# Minibinder substitutions against an Rpn family nuclease/putative transposase

The target is an Rpn family recombination-promoting nuclease/putative transposase from Bacillota.

Target sequence: MLGVEYQSTIDQKMVVRTRIYEMLDYYNQLISGRKKLMPNIMIVFYAGSSFWKAPQRLQEMMDKSKSMEKYYNDWKYFFVDIKEIDTTKIKNSQVRYLVEAVQGLYEGSKRINDENR

Starting binder: QDLVTVDLPFNFDFELIDGGKVRVDVFVTVTVPPSLVDNLRRNIRLIREIVKPLVKDILNPPVRRRRRRRRQ

Computed backbone of the complex, before any changes:
Amino acid sequence: MLGVEYQSTIDQKMVVRTRIYEMLDYYNQLISGRKKLMPNIMIVFYAGSSFWKAPQRLQEMMDKSKSMEKYYNDWKYFFVDIKEIDTTKIKNSQVRYLVEAVQGLYEGSKRINDENR
Amino acid sequence: QDLVTVDLPFNFDFELIDGGKVRVDVFVTVTVPPSLVDNLRRNIRLIREIVKPLVKDILNPPVRRRRRRRRQ
């Protein structure tokens, strides 16, 4: 069931997909007999050359009416772009080494990387 | 240079010092040439071993107290 893969560009619907995964996890916890939910944290790690333009908050996808805005619910996932990680804060040396190697691959690319550093 | 985006889901459970549990769901999104997609799928276990410590370093969860100094 899990591990469904789509072969597409950056998925503009990621905030909806992650919300669905979270709600499915909570629903499964309840039907398995839990009375209180074990909290679920949702993270998107991005390792790609393009800038991540997908919405990170649900309300960014909404066609909102300003007069009703206080009633809209919201949701977001936590987003991490490997290109932007401050590796000096990574304590595990093997992890730091790997992240730095990935970052170096994107520094060698002269396309989008030159635009935004 | 055609690239595709592959989403690799992982989950990790952490037990916190107060006895509470939290699940961290990670959607690893990778942009690669299509020829590498099968390699990503075949190496999911290795990718998991990379992702888990990275998640720990980023979230720095207050896991069970075993904050023991490693001793020589």

All structures and outcomes here come from a computational model and remain unverified by experiment.

1. The mutant V24P, P53V, L59V is expected to be a much weaker binder than the starting design, which remains the template. Binder position 24 lies in the second strand, which pairs with a target strand. Valine there touches target I41 and I43, whereas proline reaches only I41 and may distort the pairing. In the binder helix, V59 also loses target I43, while V53 keeps target V95.

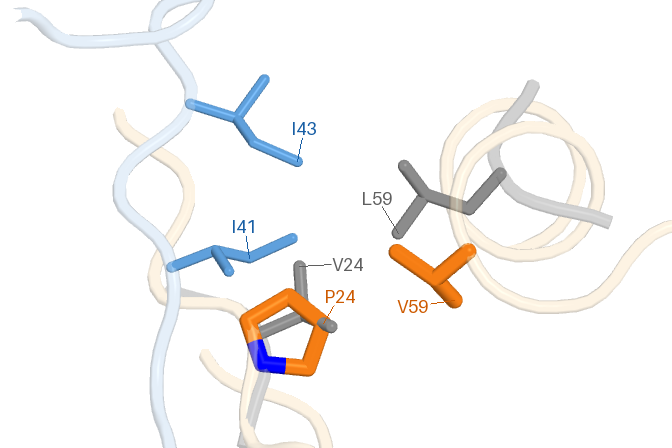
V24P and L59V near target I41 and I43, with old side chains gray, new ones orange and target residues blue. These views use one predicted model apiece and draw its polar contacts as dashes; only those that persist from model to model count as bonds in the text.

2. With V22L, R23Q and V26A, all in the second strand, the expected result is a weaker binder, so the template stands. L22 and A26 keep their target partners, but Q23 gives up the salt bridge to target D25, and binder V24 loses target I41. Thinner hydrophobic packing may contribute, though no substitution is isolated.

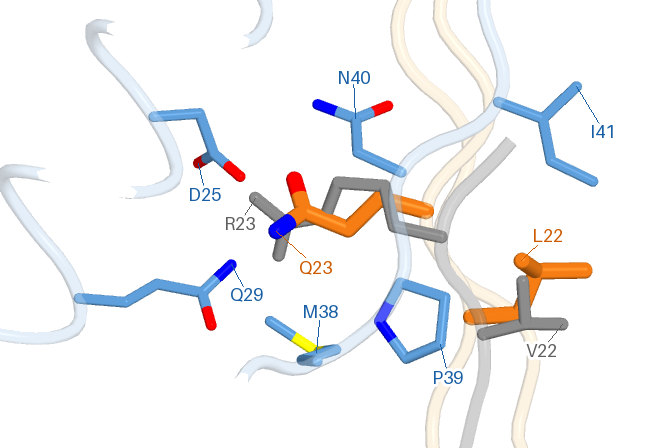
R23Q and V22L beside target D25, M38, P39 and I41.

3. D7E with T31V is expected to give a stronger binder and becomes the template. In the first strand, the longer E7 keeps the salt bridge to target R17 and, in this model, avoids the like charge of target D11. V31 retains its backbone hydrogen bonding to target A47 and adds packing against Y46 and G48, which plausibly suits a nonpolar side chain.

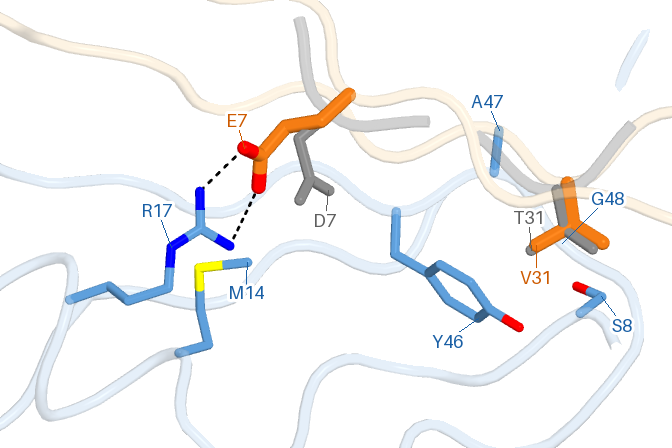
T31V and D7E with target R17, Y46, A47 and G48.

4. The combination L3P, V24P, L59D is expected to be a far weaker binder and is dropped. The model cannot place it reliably, so its contacts are unknown. Proline at 24 again accompanies a large loss, suggesting that the paired strand tolerates it poorly, although both mutants also alter binder L59.

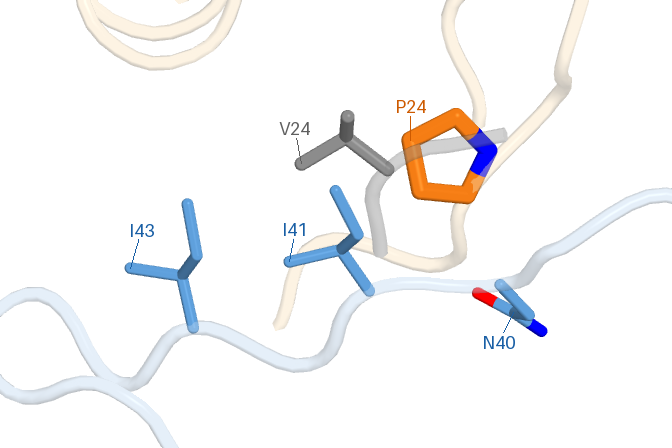
V24P overlaid on the template's pose, near target N40, I41 and I43.

5. T5V, D25T and I44R together make what is expected to be a stronger binder, and all carry forward. Binder V5 gains backbone hydrogen bonds to target Y6 and Q7. Binder T25 keeps the hydrogen bond to target N40, adds packing on Y21 and removes a negative charge from the vicinity of target D25. Helix position 44 makes no lasting contact before or after.

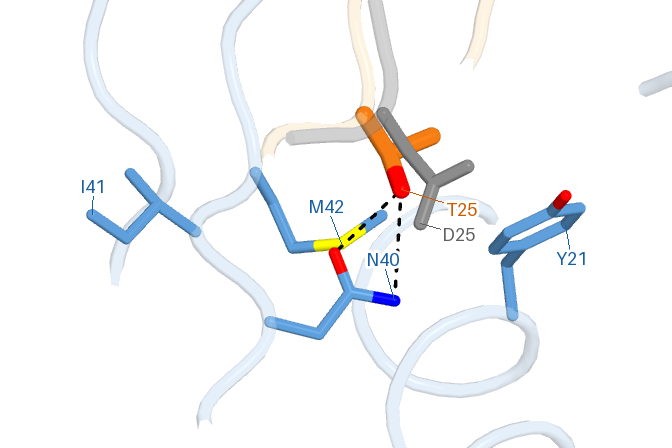
D25T among target Y21, N40, I41 and M42.

6. R23Q with R41Q is expected to bind about as well as the template, which is retained. Q23 replaces the salt bridge to target D25 with a hydrogen bond. In the helix, Q41 loses a salt bridge to target E5 but still hydrogen-bonds to Y6. Neither arginine appears essential, so R23Q alone probably does not explain mutant 2.

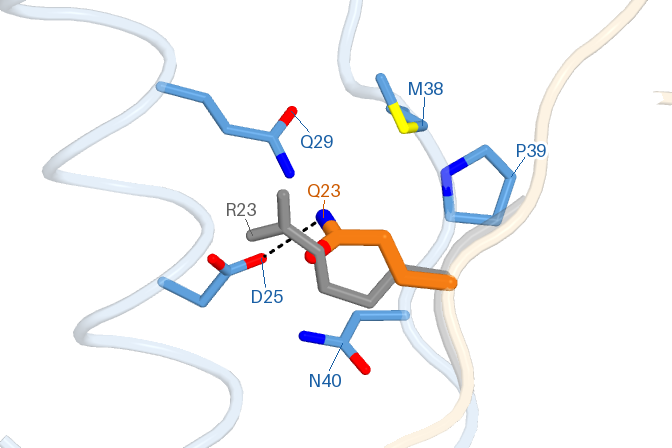
R23Q beside target D25, M38, P39 and N40.

7. A weaker binder is expected from V5L, V24N and F27M, and they are discarded. The pose changes: the backbone of M27 pairs with target I41 and I43, where F27 paired with I43 and F45. N24 leaves the two target isoleucines for P39, and L5 loses the backbone bonds to target Y6 and Q7. A polar residue at 24 may fail to hold the strands in register.

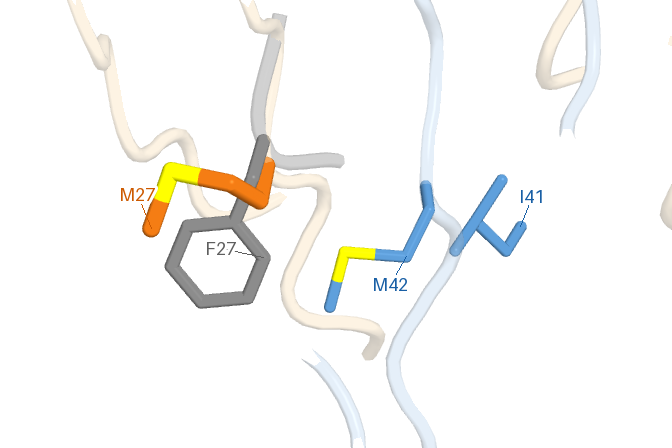
F27M near target I41 and M42, with the old binder overlaid on the new pose.

8. T29V, V30I and V55A leave expected binding essentially unchanged and are not adopted. Like threonine, V29 pairs with target F45 and A47 and rests against Y46 and W52, so the hydroxyl seems dispensable. I30 sits more closely against target A47, while A55 in the helix only grazes target F45.

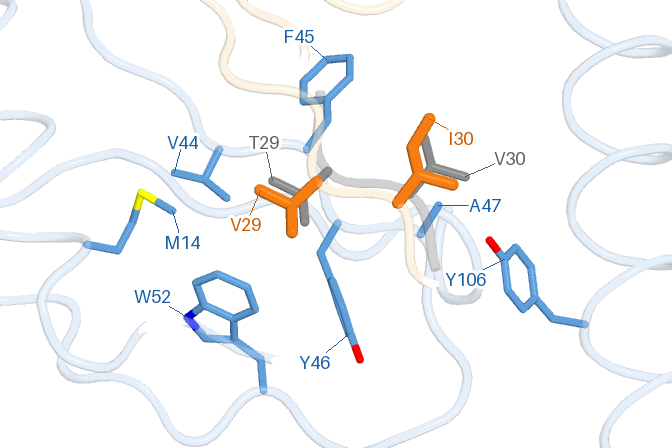
T29V and V30I with target F45, Y46, A47 and W52.

9. The mutant V26W, I50F is expected to be a comparable binder, and the template stays. W26 extends from target F45 to I43 and V80, and F50 keeps the helix against target L98. Binder V31, however, loses its backbone bonding to target A47, which may offset the extra packing.

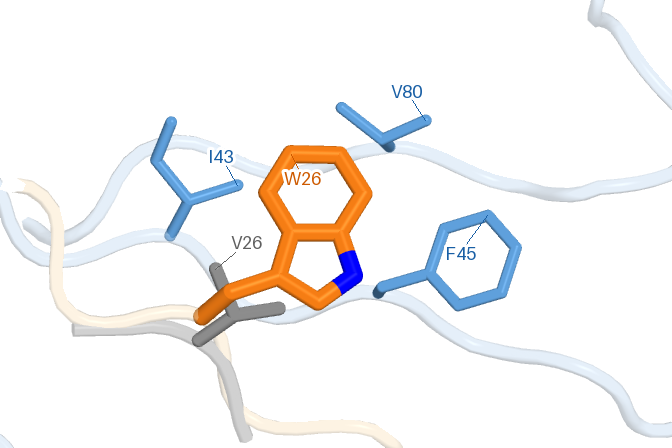
V26W against target I43, F45 and V80.

10. R23G, I50H and L54F are expected to make a weaker binder and are left behind. G23 keeps its backbone bonds but has no side chain for target D25, M38 and N40. H50 loses target L98, and F54 keeps F45 but trades I90 and V99 for I85. A poorer fit of the binder helix and a more flexible strand are both plausible causes.

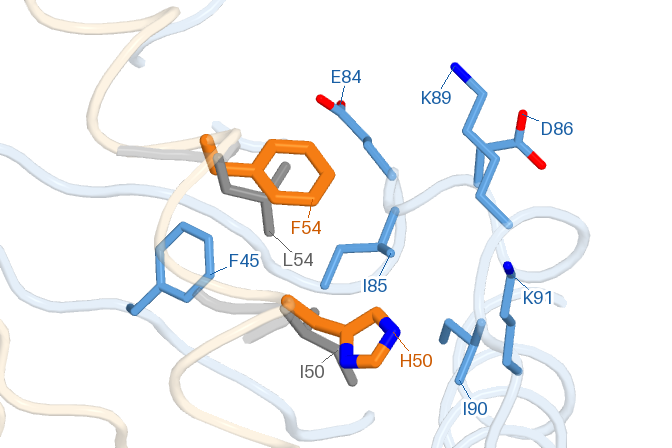
L54F and I50H near target F45, I85 and I90, with the old binder overlaid on the new pose.

11. Little change in binding is expected from E7K, F27L and T29R, so the template holds. K7 and R29 both bring positive charge near target R17, and the salt bridge from position 7 disappears. L27 keeps only target Y21 of the ring's packing partners. Both 27 and 29 retain their backbone pairing, which may explain the tolerance.

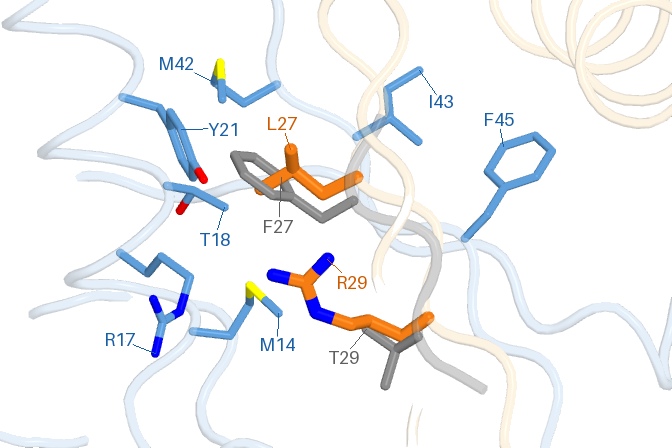
F27L and T29R with target M14, R17, Y21 and F45.

12. With N11M, T25V and V30L, the mutant is expected to match the template and does not replace it. M11 loses the hydrogen bond to target Y21, V25 loses the one to target N40, and L30 just brushes target A47. V25 preserves backbone pairing and packing on target M42, so those side-chain hydrogen bonds look optional.

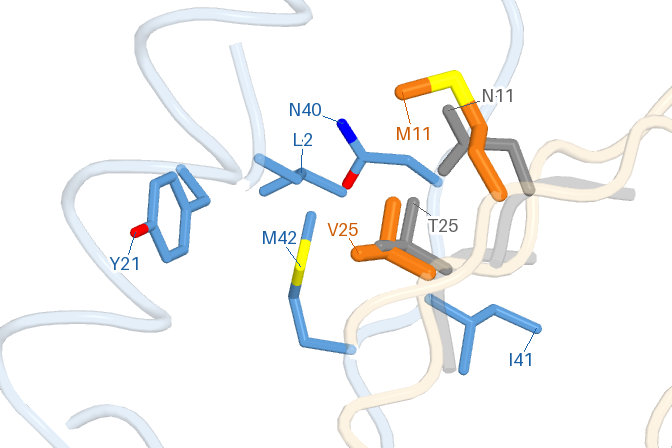
T25V and N11M near target L2, Y21, N40 and M42.

13. F27I, E49W and D57E are expected to yield a binder of similar strength and are not kept. I27 retains target Y21 and its backbone bonds but loses M14, T18 and M42. In the helix, W49 finds no stable partner, while the longer E57 hydrogen-bonds to the backbone of target K91 and N92, possibly compensating.

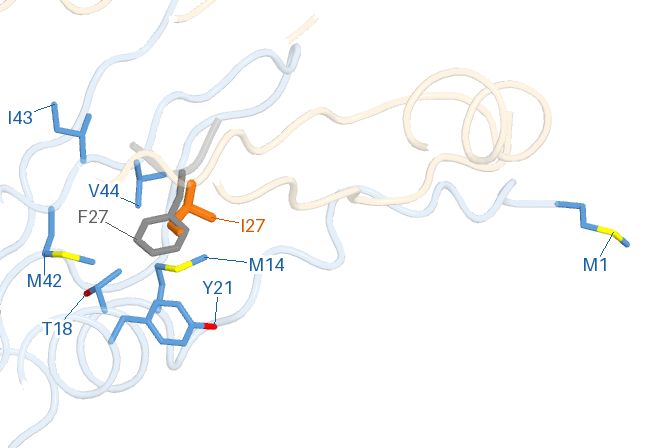
F27I among target M14, T18, Y21 and M42.

14. Expected binding is again level for P9L, K21W and F27S, leaving the template in place. S27 gives up the ring's packing, touches target V44 and still pairs with I43 and F45. Binder L9 now meets target Y21, perhaps standing in for the ring, and W21 lies against target M38 as lysine did.

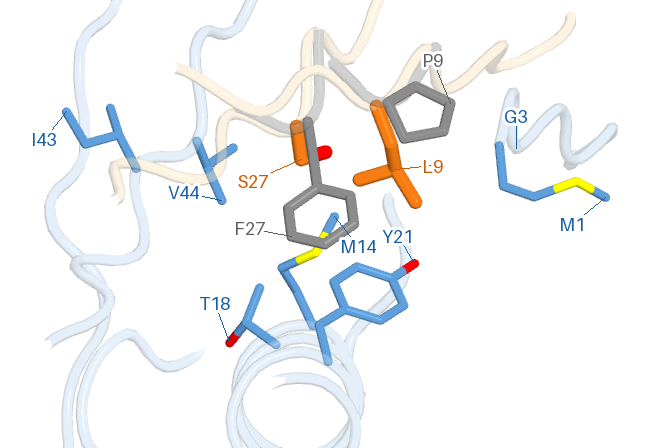
F27S and P9L with target M14, T18, Y21 and V44.

15. The mutant D13Q, T29V, P53E is expected to be a stronger binder and becomes the template. Q13, in the first strand, gains a contact with target M38, while V29 and E53 keep their predecessors' partners. Since T29V also appears in the neutral mutant 8, the gain may come from Q13 or from removing proline from the helix, but neither is tested alone.

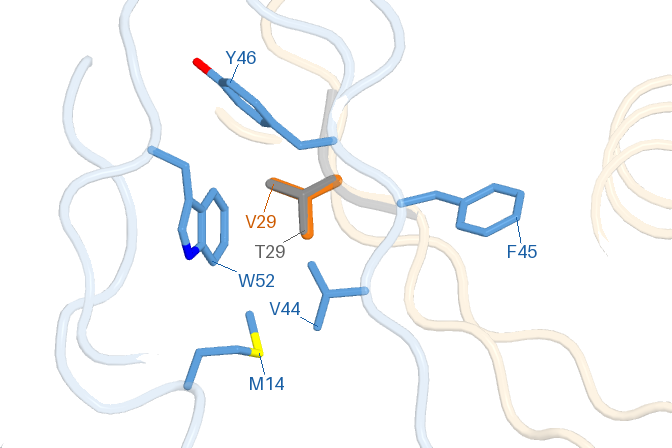
T29V beside target F45, Y46 and W52.

16. L3M, P34A and L59N make no appreciable difference to expected binding and are set aside. Positions 3 and 34 lie at the fringe of the interface. N59 loosens the helix's contact with target I43 at no evident cost, which points toward V24P as the main liability in mutants 1 and 4.

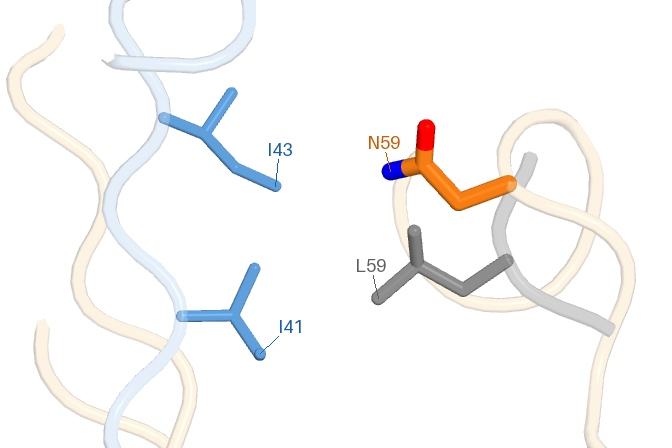
L59N near target I41 and I43.

17. An equally strong binder is expected from V26T, V37R and R41D, and the template is unchanged. T26, similar in shape to valine, keeps target F45 but loses I43. Binder helix positions 37 and 41 have little or no target contact in this template, which probably explains why changing their charge matters little.

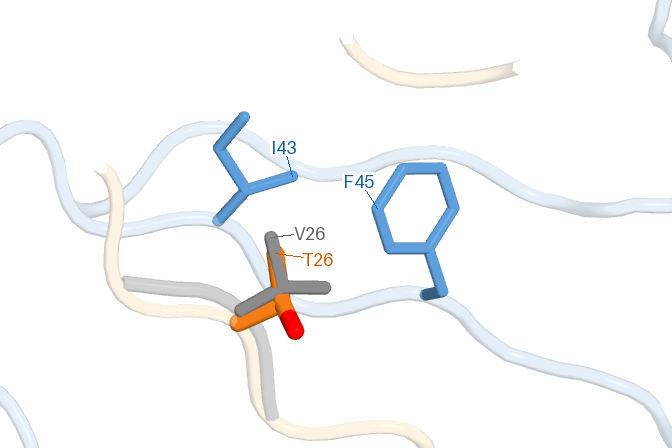
V26T against target I43 and F45.

18. V5F with V30Y is expected to be a weaker binder and is not adopted. F5 moves from target T9 to I10 and D11. Y30 still touches target A47, but neighboring binder V31 loses its backbone bonding to that residue. The aromatic rings may be too bulky for these positions.

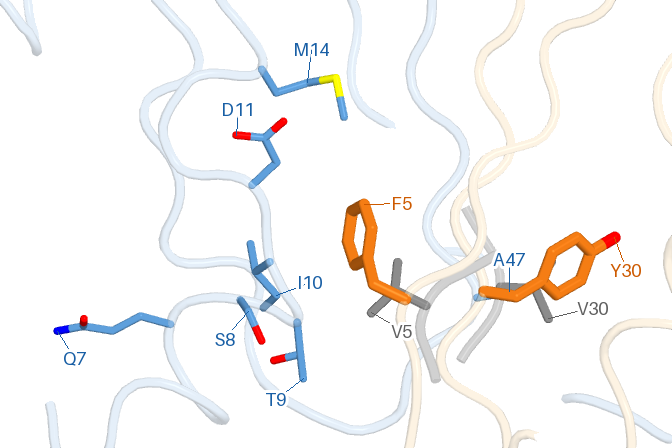
V5F and V30Y with target T9, I10, D11 and A47.

The best design is mutant 15, which is expected to be a much stronger binder than the start and has a confidently modelled interface. It carries T5V, D7E, D13Q, D25T, T29V, T31V, I44R and P53E.

Final binder: QDLVVVELPFNFQFELIDGGKVRVTVFVVVVVPPSLVDNLRRNRRLIREIVKELVKDILNPPVRRRRRRRRQ

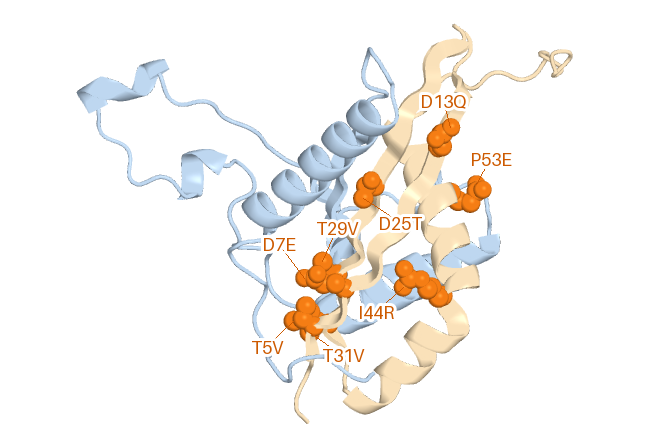
The final complex, with the target pale blue, the binder pale orange and side chains that differ from the start as orange spheres.

The predictions favor a binder that extends the target's sheet, with the backbones of binder positions 23, 25, 27, 29 and 31 bonded along target P39 to A47. They favor valine at 24 against target I41 and I43, an uncharged residue at 25 over target M42, and valine at 31 by target Y46. Positions 26, 27 and 29 accept varied side chains when the pairing is preserved. From the helix, aliphatic I50 and L54 cover the hydrophobic patch of target F45, V95, L98 and V99, while valine suits position 5 beside target T9. The salt bridges to target R17 and D25 appear replaceable.

The predictions disfavor proline at 24 most clearly. Asparagine at 24, glycine at 23, histidine at 50 and bulky rings at 5, 30 or 54 also warrant caution, although each appears only alongside other substitutions.